Client: The target is a LytR/AlgR family response regulator transcription factor from an unclassified Lacihabitans, possibly just one domain of it.

Target sequence: MKINIGSRTKIDVAKMLFCKSEANYTRVFLNDGSVVLTSTNLGKIEERLGKTSYLVRPNRSFLINIKYASFLGGSETILLKTGEEIKVSRRRKALIIRHFENI

The starting binder is a nanobody: QVQLQESGGGLVQAGGSLRLSCTASGRTSSIDAMGWFRQAPGKEREFVATVFWSIGRTDYADSVKGRFTISRDNAKNTVYLQMNSLKPEDTAVYYCAANTRFMSRKPSNYDYWGQGTQVTVSS

Predicted complex (target, then binder):
């Protein structure tokens, strides 16, 4: 599935690792190691992706493809391929765990 | 594609130590994580430990945390499991596993499995 992440920029969702919201832009990290910048905010990107079982929004700053991430139960974090660990709020923990269990 | 060869199992008294090894061969550049699972008689296969290959991050089951250490040797495509303070409850067949999907705990996310090595801890 390809989605538009900005004017004329389409990304294959299967190649997307995660998106990170910055102050004025969004970084889209791809599985080939490249990063695409867009002025489209993370909420709009999430809308375009729709509801899928493998995309999760653990907080306002990240949209994560859980096929390229791991949940670490000991620290209650999501580990990204970049080595970054994203804390999961207590409110969202049960839902996030369920998404990782279903893949 | 990827073959896994385990070694180091055996019989040990409670409180003792063993070190397991698992060497990967074949198309090893695609491996995202390697780790260990175990299966005791009459029980389901359970997660023990995983290391994420490129970044070195480890993950452990609560039952082994503080007693077991997973490590890697990238040059040899080998993962080790140092098992200290062994208990009779650790008795199981230990399986090396690898995946290409950056996953830690769920057995169904592991694509490659060794044949298993028996660890027996006597009281």

Where is the site?

Consultant: It spans the target's strands around Leu72, Leu79 and Glu85, neighbouring loops including Lys81, and the chain's end at Ile103. Numbering is sequential along each chain, not an antibody scheme. Every structure and binding outcome here is computed, not measured.

Client: Take D32N/D59F/S108V. Asp32 in CDR1 pairs with target Lys81, Asp59 in CDR2 touches target Leu72, and Ser108 in CDR3 makes no lasting contact. How well does this variant bind?

Consultant: Probably far less well than the start, with no reliable pose predicted. Neutralizing a salt-bridge partner may contribute.

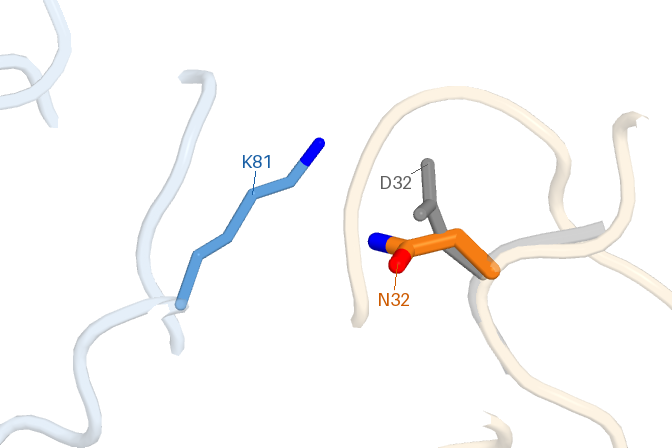
D32N near target Lys81, overlaid on the earlier pose, with the old side chain gray, the new orange and target residues blue. In every panel, a dashed line is a polar contact in that particular model; some don't hold up in repeat predictions, and the text doesn't count them.

Client: How do you rate D59I/F102V/K106E? Besides Asp59, it replaces CDR3's Phe102, which lies against target Tyr68, Ala69 and Leu79 through Lys81, and Lys106, which hydrogen-bonds to the target backbone at Glu101 and Ile103.

Consultant: Very harmful, most likely. No dependable complex emerges. Valine may underfill the ring's space, and glutamate cannot donate lysine's hydrogen bonds.

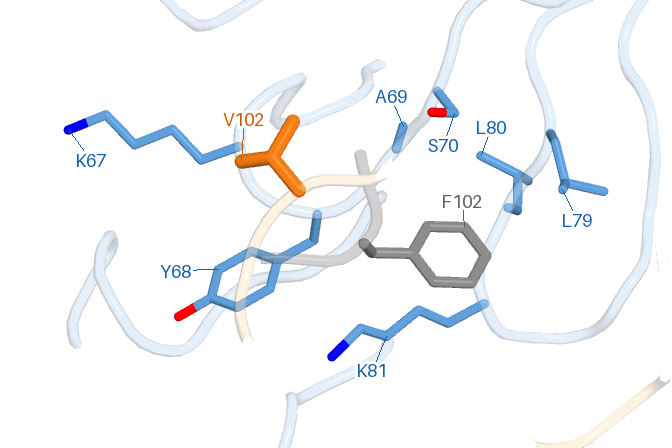
F102V overlaid on the earlier pose, near target Tyr68, Ala69 and Leu79.

Client: Good or bad for binding: D32E/R57D/R101K? Asp32 pairs with target Lys81. CDR2's Arg57 covers target Leu72 and Leu79 and pairs with Glu85, while CDR3's Arg101 grazes target Lys67.

Consultant: Very bad, as predicted, and the placement is uncertain. Aspartate facing target Glu85 plausibly turns attraction into repulsion.

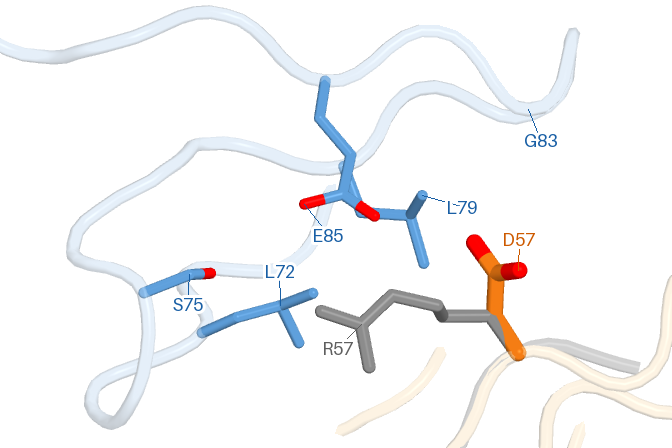
R57D overlaid on the earlier pose, near target Leu79 and Glu85.

Client: Does F52Y/R101K/M103A undermine the baseline? Alongside Arg101, it alters CDR2's Phe52, resting on target Ser70, Leu72 and Leu79, and CDR3's Met103, touching target Ile103.

Consultant: Yes, severely, in the prediction, which finds no convincing pose. A hydroxyl among leucines or alanine's shorter reach could be responsible.

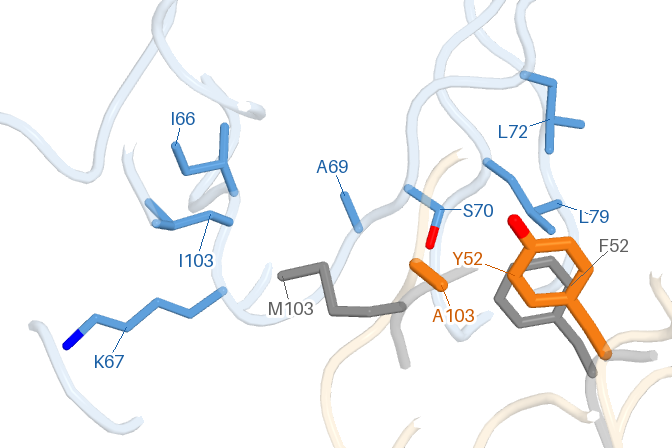
F52Y/M103A with target Ser70, Leu72, Leu79 and Ile103.

Client: With D59Q alone, where aspartate touches target Leu72, is binding stronger or weaker?

Consultant: Weaker, computationally. Glutamine keeps that contact, but binder Phe52 loses its own with Leu72, so the longer side chain may disturb nearby packing.

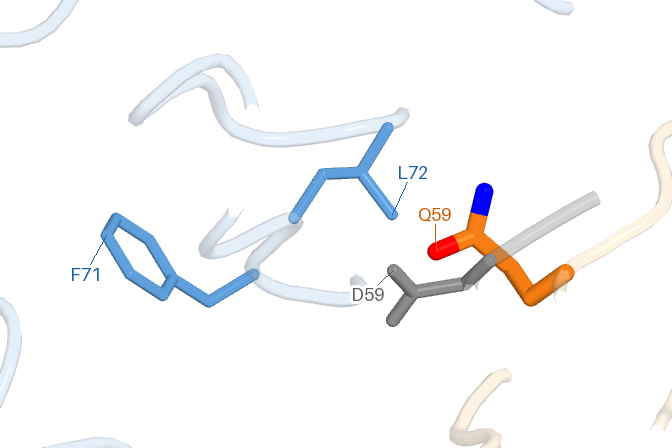
D59Q with target Phe71 and Leu72.

Client: In I55R/R57F/R101Y, CDR2's Ile55 gives up its place against target Leu79 and Gly83, and the arginines theirs at target Glu85 and Lys67. How well does it bind?

Consultant: Probably much less well, with no trustworthy pose. Phenylalanine cannot form the salt bridge, and arginine may suit the leucine surface poorly.

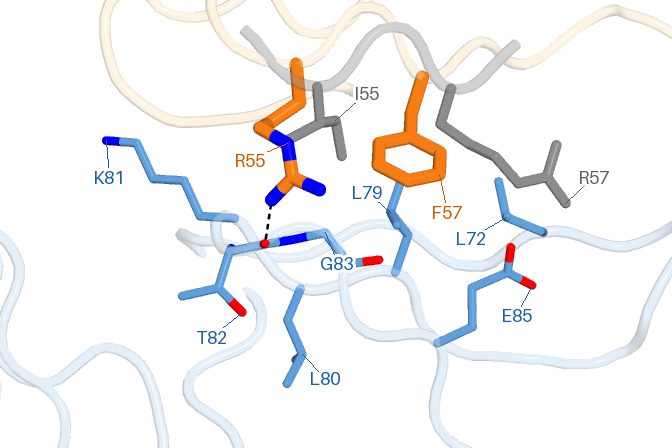
I55R/R57F with target Leu79, Gly83 and Glu85.

Client: Rate D32E/D59Q/M103K. The original residues meet target Lys81, Leu72 and Ile103, respectively.

Consultant: Beneficial, most likely, and it becomes the baseline. Glu32 keeps the salt bridge and Gln59 the leucine contact. Binder Lys103 still touches target Ile103 and adds hydrogen bonds to the backbone of target Ile66 and Ala69. Since D59Q alone hurts, those bonds are a plausible explanation, though the lysine is never tested separately.

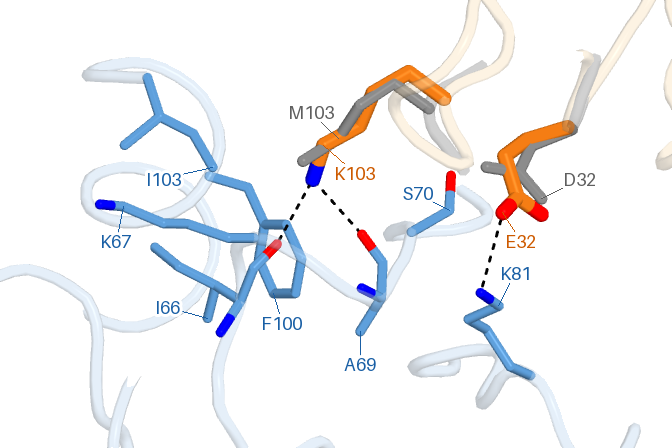
M103K/D32E with target Ile66, Ala69, Lys81 and Ile103.

Client: Is F52I/Q59V/F102E good or bad? Both phenylalanines contact target Ser70 and Leu79, and Gln59 touches target Leu72.

Consultant: Predicted to be very bad, without a settled pose. Removing both rings and putting charge on a largely nonpolar patch is probably costly.

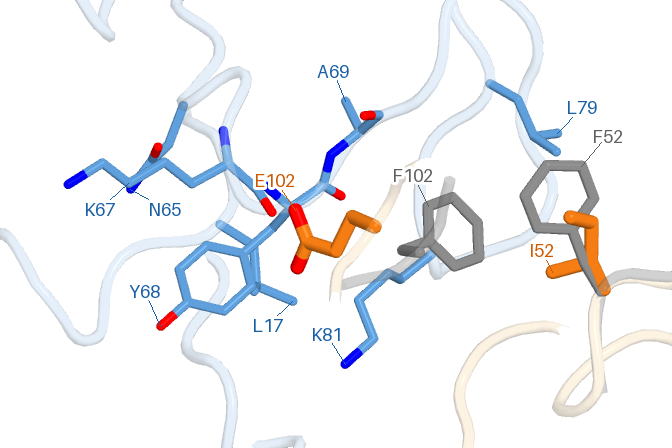
F102E/F52I overlaid on the earlier pose, near target Tyr68, Ala69 and Leu79.

Client: Does I55G/F102W/K103G undermine the baseline? Ile55 and Phe102 share target Leu79, and Lys103 bonds to the target backbone.

Consultant: Yes, heavily, by prediction, and no clear arrangement appears. The glycines remove contacting side chains, while tryptophan may be too bulky.

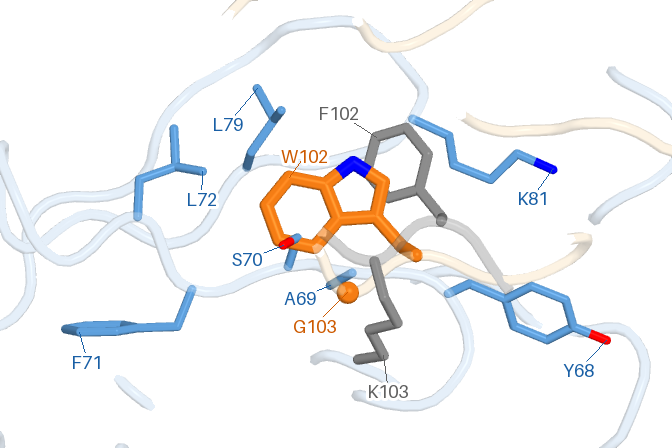
F102W/K103G overlaid on the earlier pose, near target Ala69, Ser70 and Leu79.

Client: Stronger or weaker with I55H/R57I/R101Q? Ile55 and Arg57 lie on target Leu79, Arg57 also pairs with target Glu85, and Arg101 brushes target Lys67.

Consultant: Much weaker is the expectation, with the pose unresolved. Again, losing the charge opposite Glu85 is one suspect.

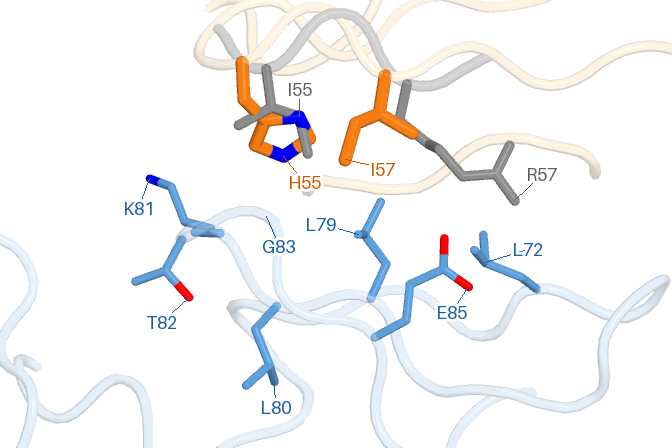
I55H/R57I with target Leu79, Gly83 and Glu85.

Client: Consider R101E/F102D/N109R in CDR3. Arg101 skims target Lys67, Phe102 spans target Ala69 and Leu79, and Asn109 skims target Ile103. How well does it bind?

Consultant: Probably far less well, with no credible placement. Small, charged aspartate seems a poor replacement for the ring, though its companions may contribute.

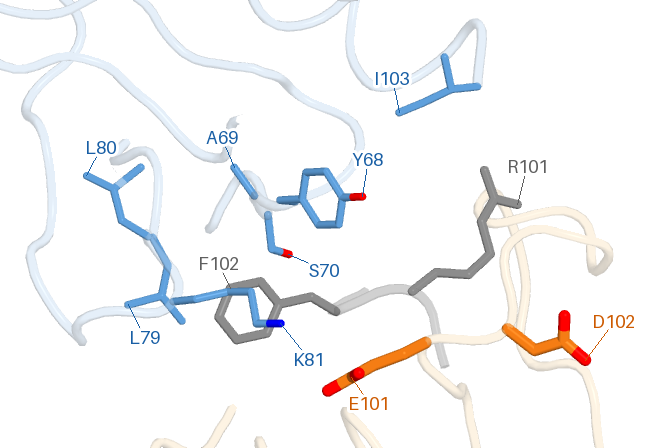
F102D/R101E overlaid on the earlier pose, near target Tyr68, Leu79 and Lys81.

Client: Your rating of I55Y/Q59Y/K103S? The current residues contact target Leu79, Leu72 and the Ile66 and Ala69 backbone, respectively.

Consultant: Very harmful, most likely, and the pose is in doubt. The tyrosines may crowd the strands, and serine probably falls short of lysine's partners.

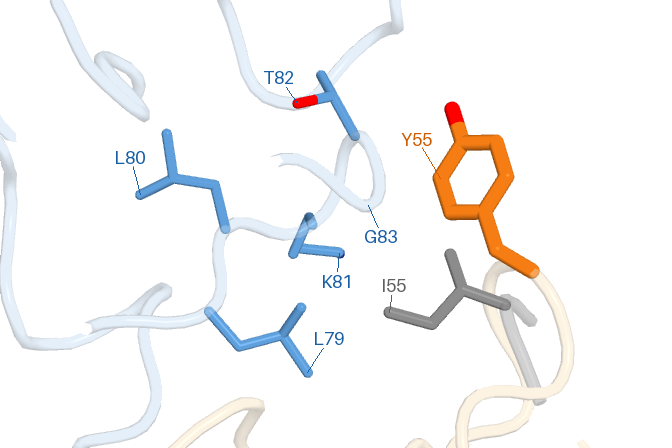
I55Y with target Leu79 and Gly83.

Client: Good or bad: S104F, where the CDR3 serine only just reaches target Ser70?

Consultant: Good, in the prediction, so it joins the baseline. Phe104 settles against target Leu72, and binder Arg57 gains a hydrogen bond to the target's Gly83 backbone. Covering the leucine with a nonpolar ring likely helps.

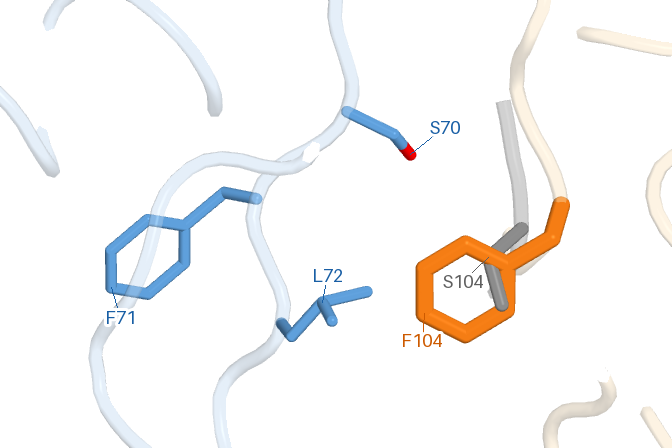
S104F with target Ser70, Phe71 and Leu72.

Client: Does N109H undermine that baseline? The asparagine makes only glancing contact with target Ile103.

Consultant: No, it is predicted to keep pace, and the baseline stands. Histidine hydrogen-bonds to Ile103's backbone, but binder Phe52 loses target Ser70, perhaps offsetting the gain.

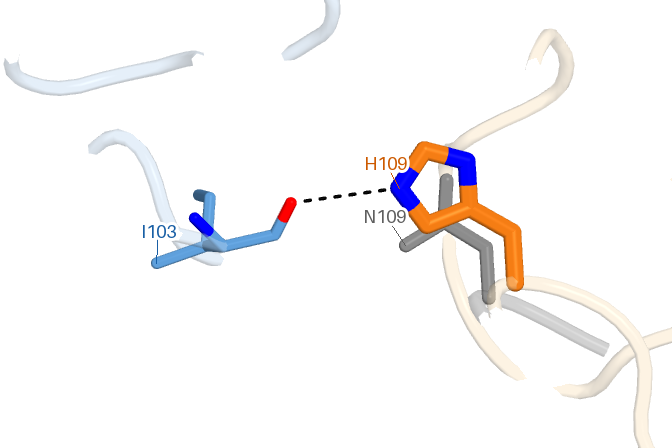
N109H with target Ile103.

Client: Stronger or weaker with S54I/N99G/N109H? CDR2's Ser54 grazes target Lys81, CDR3's Asn99 has no consistent contact, and Asn109 grazes target Ile103.

Consultant: Stronger, as modelled, and all are carried forward. His109 now both bonds to and rests against target Ile103, while binder Phe52 again loses target Ser70. Neither Ile54 nor Gly99 steadily touches the target. As N109H alone is neutral, they may help through loop shape, but the contacts don't establish that.

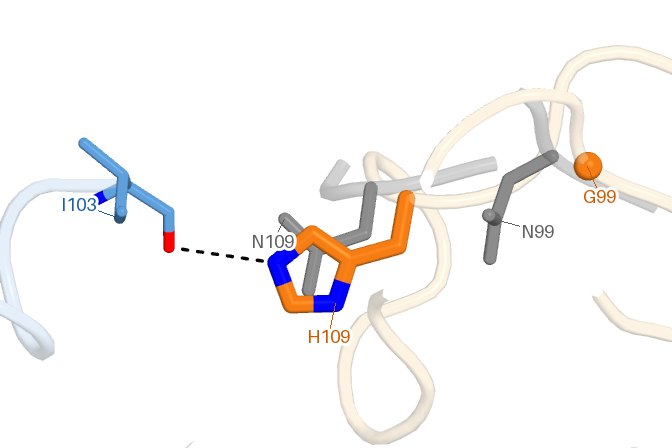
N109H/N99G with target Ile103.

Client: After H109D, replacing that histidine on target Ile103, how well does it bind?

Consultant: Probably less well. Aspartate makes no stable contact. Binder Phe52 regains target Ser70, but binder Arg57 and Lys106 lose their bonds to the backbone of target Gly83 and Glu101. Unlike asparagine or histidine, aspartate cannot donate a side-chain hydrogen bond, and its charge may be unwelcome at the target's chain end.

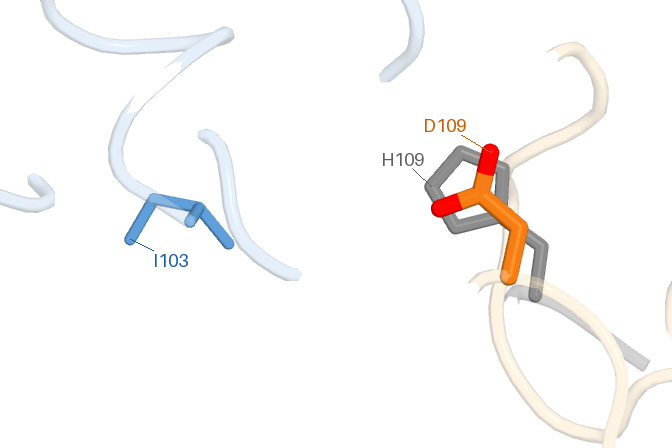
H109D with target Ile103.

Client: Rate F102Y. The phenylalanine contacts target Tyr68 through Ser70 and Leu79 through Lys81.

Consultant: Very harmful, most likely. Yet tyrosine keeps those contacts and hydrogen-bonds to the target's Leu80 backbone, and binder Phe52 regains target Ser70. The contacts don't explain the drop; burying a hydroxyl may cost more than its bond repays.

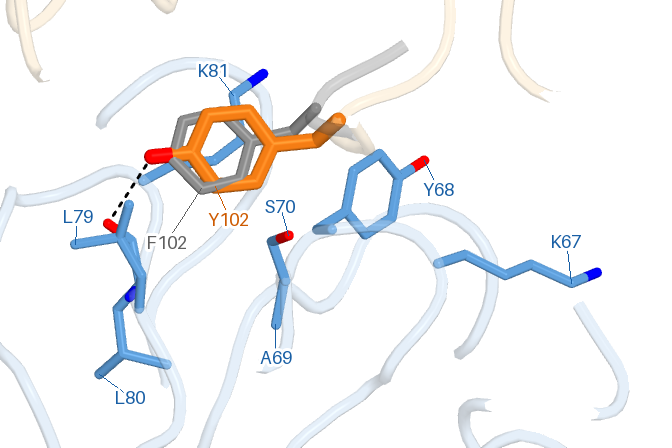
F102Y with target Tyr68, Ala69, Leu79 and Leu80.

Client: Which design is best overall?

Consultant: The one carrying D32E/S54I/D59Q/N99G/M103K/S104F/N109H. It is predicted to bind far better than the start, with a confidently modelled interface.

Its sequence: QVQLQESGGGLVQAGGSLRLSCTASGRTSSIEAMGWFRQAPGKEREFVATVFWIIGRTQYADSVKGRFTISRDNAKNTVYLQMNSLKPEDTAVYYCAAGTRFKFRKPSHYDYWGQGTQVTVSS

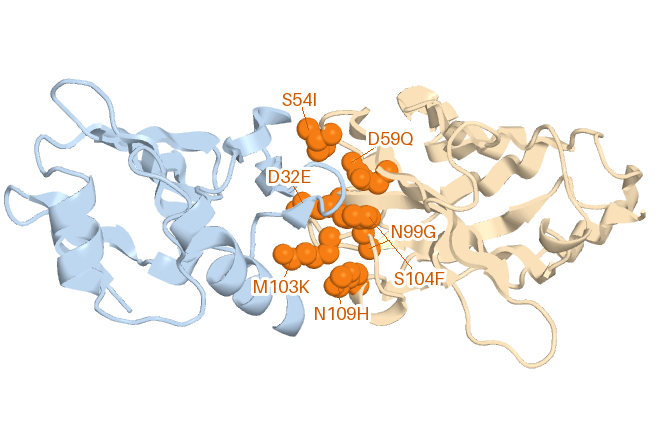
The whole final complex, with the target pale blue, the binder pale orange and side chains differing from the start as orange spheres.

Client: What does this target want from a binder?

Consultant: The predictions favor nonpolar cover for target Leu79 and Leu72, supplied by binder Phe52, Ile55, Phe102 and Phe104. Around that, they favor an acid at binder position 32 facing target Lys81, Arg57 facing target Glu85, and hydrogen-bond donors at binder positions 103, 106 and 109 reaching the target backbone.

They disfavor tyrosine at binder position 102, aspartate at 109 and D59Q on its own. Variants that remove the salt bridges, or shrink, enlarge or charge the nonpolar core, also fare badly, though those substitutions come in groups and cannot be blamed individually.